The target was TonB from Rufibacter, possibly a single domain of the protein: MKLKNSLLAGLFALMTAGAFAFEAPRTVVQTGKLPVAEHYNGGQDSLVAHLQRSIQYPALAKRNRMQGQCIIGFTLQEDGAITNLKILKEVGGGTGQEALRVVQLLKFKAPGYSQQYSVPVNFKL

The starting binder was a nanobody, numbered sequentially along its chain: QVQLVESGGGLVQAGGSLRLSCTASGRTSGNYAMAWFRQAPGKERDRVSAITWSTGSAWYHDSVKGRFTISRDNAKNTVYLQMNSLKPEDTAVYYCAAIELRPFATSPPQRYWGQGTQVTVSS

Predicted complex (target, then binder):
Amino acid sequence: MKLKNSLLAGLFALMTAGAFAFEAPRTVVQTGKLPVAEHYNGGQDSLVAHLQRSIQYPALAKRNRMQGQCIIGFTLQEDGAITNLKILKEVGGGTGQEALRVVQLLKFKAPGYSQQYSVPVNFKL
Amino acid sequence: QVQLVESGGGLVQAGGSLRLSCTASGRTSGNYAMAWFRQAPGKERDRVSAITWSTGSAWYHDSVKGRFTISRDNAKNTVYLQMNSLKPEDTAVYYCAAIELRPFATSPPQRYWGQGTQVTVSS
Repeated sequence: MKLKNSLLAGLFALMTAGAFAFEAPRTVVQTGKLPVAEHYNGGQDSLVAHLQRSIQYPALAKRNRMQGQCIIGFTLQEDGAITNLKILKEVGGGTGQEALRVVQLLKFKAPGYSQQYSVPVNFKL
Repeated sequence: QVQLVESGGGLVQAGGSLRLSCTASGRTSGNYAMAWFRQAPGKERDRVSAITWSTGSAWYHDSVKGRFTISRDNAKNTVYLQMNSLKPEDTAVYYCAAIELRPFATSPPQRYWGQGTQVTVSS
């Protein structure tokens, strides 16, 4: 691990992607290429489509018209298994738990190494 | 920052064996997966096998499982790919790669590549 980059990059990424109550511009830092998509059949478009098809909008969030981007972190194991899932950014009203559920449904190709990633899960009415 | 030198390629008859070596030098203090990729003419590079340097945990693509074995020698900063029961479809340029692992990936992992070594399996 590069000491000068790993210390700042790790802390900076967590701080900028943290669970703020606002829809900050920092949460859209994930709008470019998703690094994990190289391990998904059909690439990023297929990955995003699968996430959107899988969402069951939580009733509380729908009732209160809560929208936005949840961010889910996880470890992708050598064989493609998803472990250590966590909510990095919450929208509220149960959207974080729903985001965890839909990310758990993803099937990745085996990358051959273990690496932590994040994906956005967008809740839009 | 990491230099990789492959060796051990060549021409071999189907059913034969080859052992590829990859020696790493430069800044090797990071957390790395060491991997073998291969690229046949007109195709993309495909993953063959990988080993996490620190743990020795190994992974194999289904097409080579049971025939290929990846290993490491920490003292020599070298990874090996033992290739047994070779088939014509194993013909490719084989590349060694070092994949720098980070606690949280915000971009594709940094990858360092060797120049490749040709493996040709004749009928």

All structures and binding effects described here were computed and are not experimental measurements.

Round 1 made the CDR3 substitution P109L, and predicted affinity increased greatly. Binder Pro109 had only grazed target Glu38 and Tyr113, whereas leucine packed against target Tyr113 and Gln115. The pose shifted, and binder framework residue Arg47 gained packing on target Ala110. Leucine's longer reach and freer backbone may both have helped. This variant became the parent sequence.

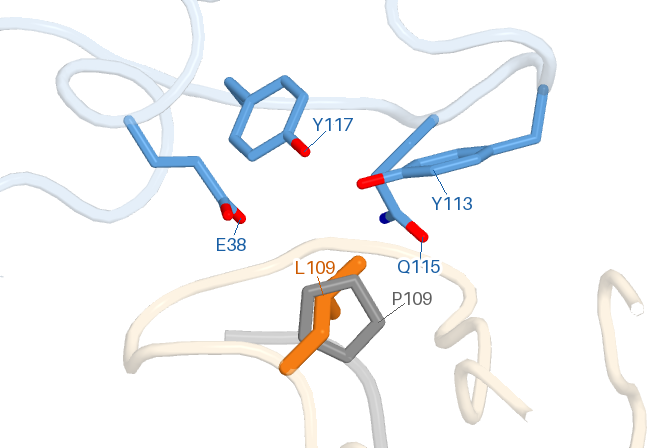
P109L is shown with Glu38, Tyr113, Gln115 and Tyr117, with the old side chain gray, the new one orange and target residues blue. Each close-up shows one of several predicted models, with close polar atoms joined by dashes; a bond that most other predictions lack is treated as absent in the text.

Round 2 combined P103S and R111W in CDR3, which was predicted to diminish binding sharply. Serine, like proline, hardly met target Gln115 and Gln116. Tryptophan lay against target Tyr113 but gave up arginine's salt bridge to target Glu38, and the pose moved. The missing charge was a plausible cause, though neither substitution was tested alone. Both were dropped.

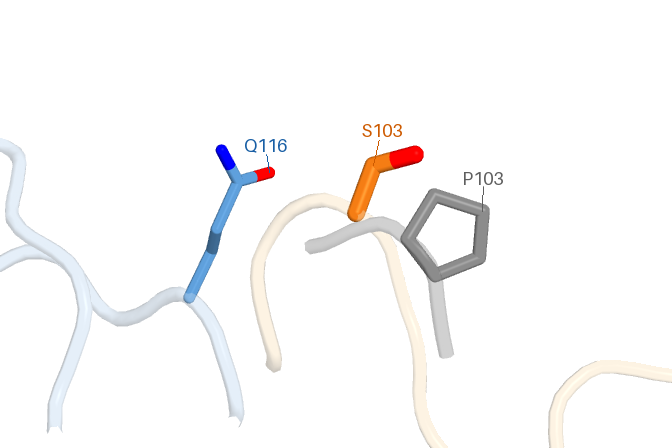
P103S is shown beside target Gln116.

With P103A and F104Y in round 3, predicted binding was weaker. Alanine remained as marginal a contact as proline. Binder Phe104 had rested on target Gln116, Tyr117 and Ser118; tyrosine left Ser118 and reached Gly73 and Leu88. In the shifted pose, binder Ala105 lost its packing on target Gln115. The added hydroxyl or the loss of proline's rigidity may have unsettled CDR3, and the parent sequence was kept.

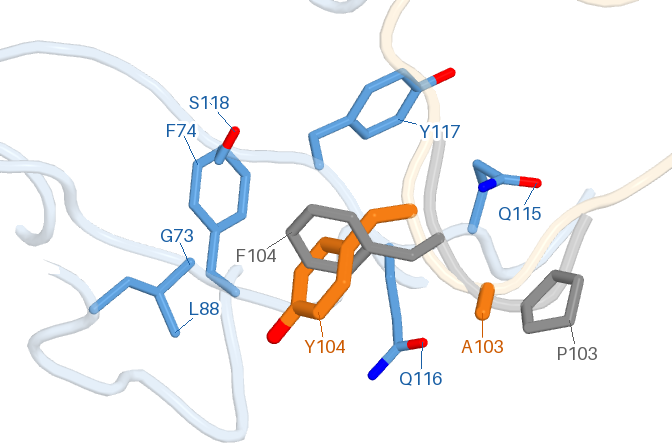
P103A and F104Y are shown with target residues including Gly73, Leu88, Gln116, Tyr117 and Ser118.

In round 4, the CDR3 substitution L101Y caused a large decrease in predicted affinity. Leucine had packed against target Tyr113, but with tyrosine the complex could not be modelled reliably. The larger, polar-tipped ring may have fitted poorly there. Leu101 stayed.

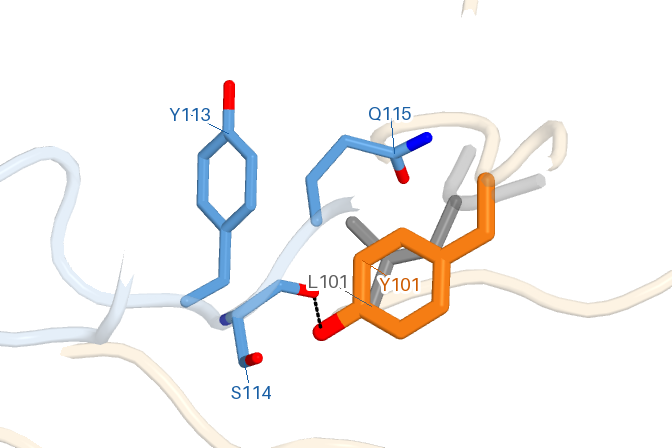
L101Y is shown with target Tyr113, Ser114 and Gln115.

Round 5 paired A50T in CDR2 with R102Q in CDR3, and predicted binding was stronger. Threonine sat against target Gly112 as alanine had, and glutamine kept arginine's backbone hydrogen bond to target Gln115. The pose shifted and binder Arg47 stopped packing on target Ala110. These contacts did not explain the gain. Both substitutions entered the parent sequence.

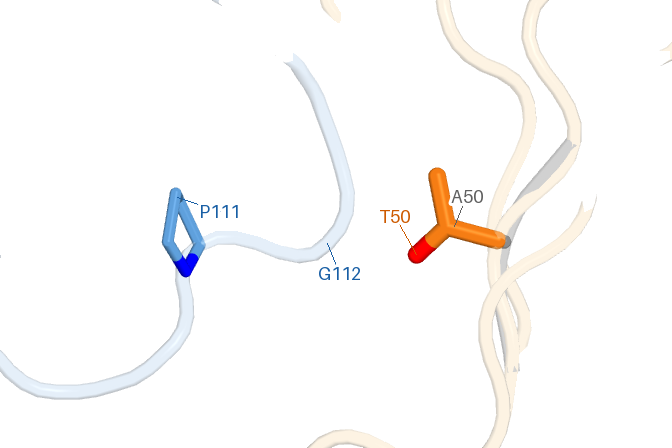
A50T is shown with target Pro111 and Gly112, with the old binder overlaid on the new pose.

Round 6 introduced T106W and R111K in CDR3, which were predicted to boost binding. Binder Thr106 had just brushed target Val29 and Pro35, while tryptophan spread across Ala24, Pro25, Val28 and Ser118. Lysine preserved the salt bridge to target Glu38 but lost arginine's hydrogen bond to Tyr113, which binder Thr50 now packed against. Covering a largely nonpolar patch with the indole ring was a likely benefit, although it was not isolated. Both were carried forward.

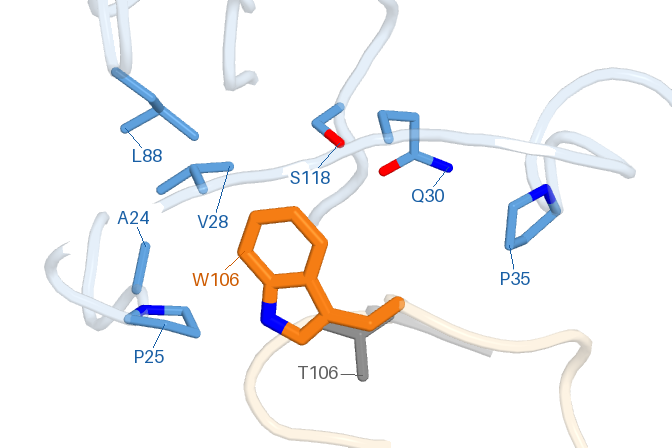
T106W is shown with target residues including Ala24, Pro25, Val28 and Ser118.

After P103S and W106S in round 7, predicted affinity decreased. Binder Pro103 had by then formed a backbone hydrogen bond to target Gln116, which serine lacked. Ser106 gave up all of tryptophan's packing and only skimmed target Pro35. Either loss could have mattered, and the parent sequence was unchanged.

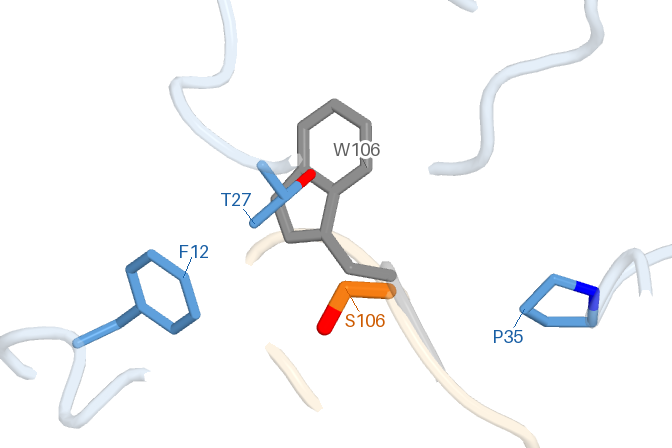
W106S is shown with target Phe12, Thr27 and Pro35, with the old binder overlaid on the new pose.

Round 8 tried I99F and S107G in CDR3, and predicted binding was much weaker. Phenylalanine still packed on target Tyr113, and position 107 stayed at the fringe of target Pro35. However, binder Arg47 lost its hydrogen bonds to target His39 and the Ala110 backbone, and binder Thr50 left Tyr113. The bulkier ring may have displaced these contacts, or glycine may have loosened the loop. Neither was kept.

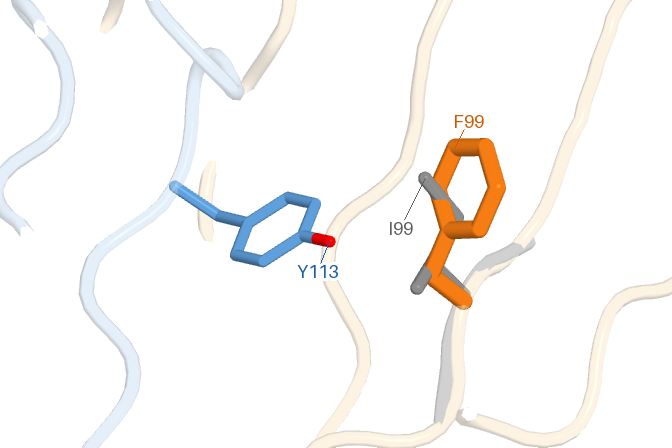
I99F is shown with target Tyr113, with the old binder overlaid on the new pose.

Q102T, in round 9, left predicted affinity essentially unchanged. Threonine retained the backbone hydrogen bond to target Gln115 and added further hydrogen bonding to that residue. The extra polar contact may have done little more than replace a bond to water. The parent sequence kept Gln102.

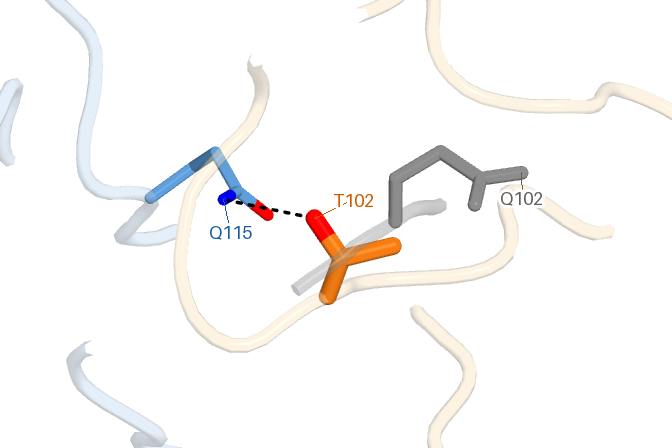
Q102T is shown beside target Gln115.

Round 10 brought L101P and F104L together, and predicted affinity fell steeply. The original residues had packed on target Tyr113 and on the strand from Gln116 to Ser118, respectively. No dependable pose emerged for the variant. Proline could have distorted CDR3, and leucine offered less flat surface than phenylalanine, but their effects could not be separated. The pair was discarded.

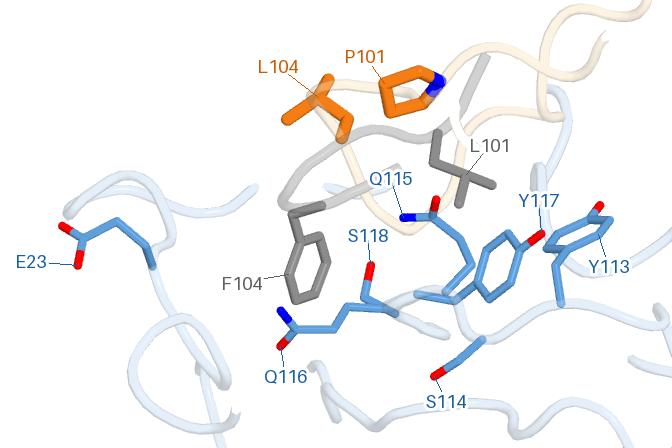
L101P and F104L are shown with target residues including Tyr113 and Gln116 to Ser118, with the variant placed on the earlier design's pose.

In round 11, L109F with K111I was predicted to diminish binding severely. Binder Leu109 had nestled against target Tyr113 and Gln115, and Lys111 had paired with target Glu38. The variant's placement was uncertain. Isoleucine could not form the salt bridge, and phenylalanine may have crowded leucine's site. The parent sequence stood.

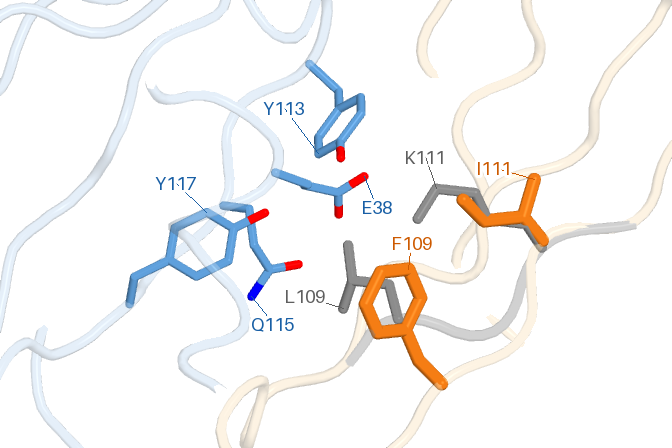
L109F and K111I are shown with target Glu38, Tyr113, Gln115 and Tyr117, with the variant placed on the earlier design's pose.

Round 12 repeated L101Y on the updated parent sequence, and predicted binding was far weaker. Leucine's packing on target Tyr113 again gave way to an unreliable model, suggesting that the poor fit of tyrosine persisted across backgrounds. Leu101 was retained.

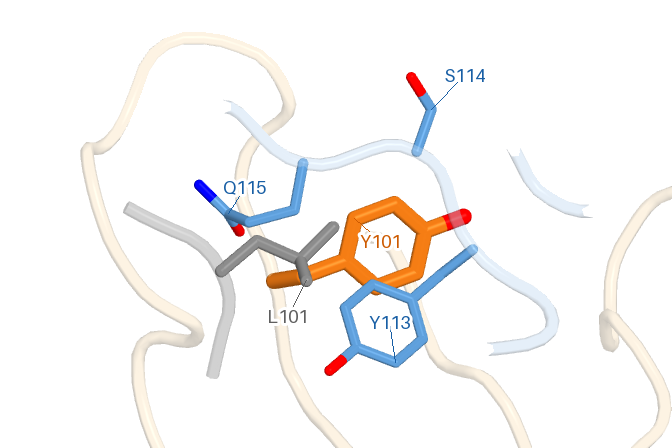
L101Y is shown beside target Tyr113, Ser114 and Gln115.

The CDR3 substitution P108L in round 13 made little difference to predicted binding. Leucine packed on target Pro35, which proline had scarcely reached. The pose also shifted, costing binder Arg47 its hydrogen bond to the target Ala110 backbone and binder Thr50 its contact with target Tyr113. Gains and losses may have cancelled, and Pro108 stayed.

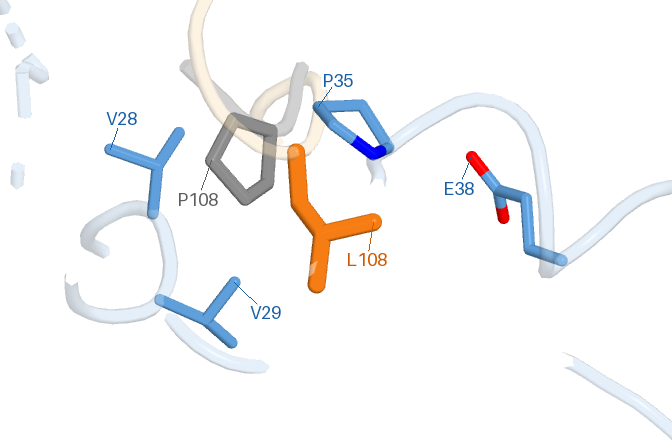
P108L is shown with target Val28, Val29, Pro35 and Glu38, with the old binder overlaid on the new pose.

With T50R in round 14, predicted affinity decreased greatly. Threonine had fitted against target Gly112 and Tyr113. Arginine kept Gly112 but traded Tyr113 for packing on Pro111 and a hydrogen bond to its backbone. Binder Pro103 also lost its backbone bond to target Gln116. A long, charged side chain probably suited this close approach poorly, and it was not adopted.

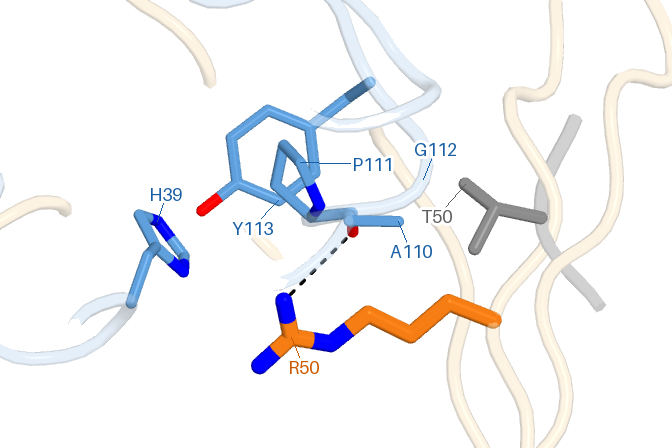
T50R is shown with target His39 and Ala110 to Tyr113.

Round 15 made the reversion L109P, and predicted binding became much weaker. Proline still packed on target Tyr113 and Gln115, but binder Pro103 lost its backbone bond to target Gln116, and binder Phe104 came away from Gln116 and Tyr117. This suggested that leucine helped position the rest of CDR3 as well as making its own contacts. It remained in the parent sequence.

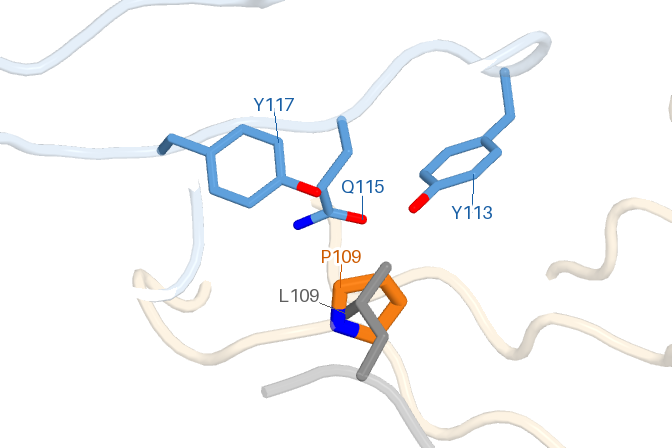
L109P is shown with target Tyr113, Gln115 and Tyr117.

Round 16 made the reversion T50A, and predicted affinity held about level. Alanine kept the contact with target Gly112 and lost the one with Tyr113, which therefore seemed dispensable. This hinted that R102Q had contributed to the gain in round 5, although the background had since changed. Thr50 was retained.

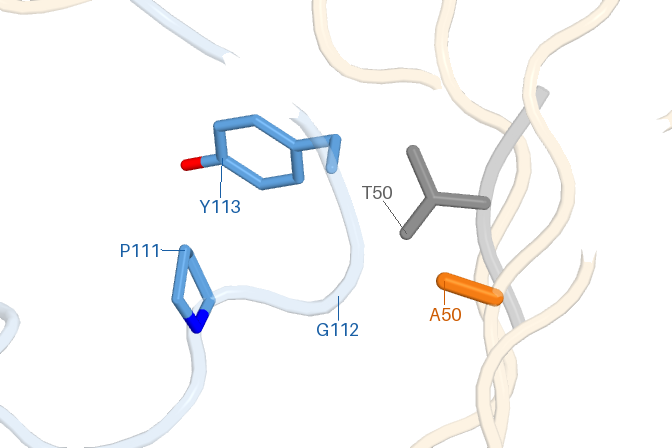
T50A is shown with target Pro111, Gly112 and Tyr113.

The best design carried A50T, R102Q, T106W, P109L and R111K, and had a confidently modelled interface and much stronger predicted binding than the starting nanobody: QVQLVESGGGLVQAGGSLRLSCTASGRTSGNYAMAWFRQAPGKERDRVSTITWSTGSAWYHDSVKGRFTISRDNAKNTVYLQMNSLKPEDTAVYYCAAIELQPFAWSPLQKYWGQGTQVTVSS

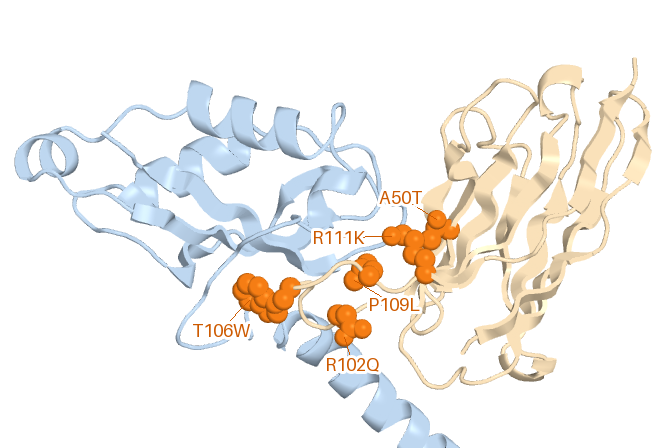
The final complex is shown with the target pale blue, the binder pale orange and side chains that differ from the start as orange spheres.

The predictions favored a binder that surrounded target Tyr113 with aliphatic side chains, notably Ile99, Leu101 and Leu109. Along the adjoining target strand, Gln115 to Ser118, they favored backbone hydrogen bonds from binder residues 102, 103 and 105, with proline at 103 and phenylalanine at 104. Position 102 accepted glutamine or threonine. The better designs also had tryptophan at 106 over target Ala24, Pro25 and Val28, a positive charge at 111 facing target Glu38, and a small residue at 50 against target Gly112. Binder Arg47 held target His39 and Ala110, while Ser57 and Trp59 met target Glu78, though these positions were never varied.

The clearest substitutions to avoid, according to the predictions, were tyrosine at 101, proline at 109 and arginine at 50. Phenylalanine at 99 or 109, proline at 101, replacing Pro103, Phe104 or Trp106, and removing the charge at 111 were also disfavored, but only ever alongside another substitution.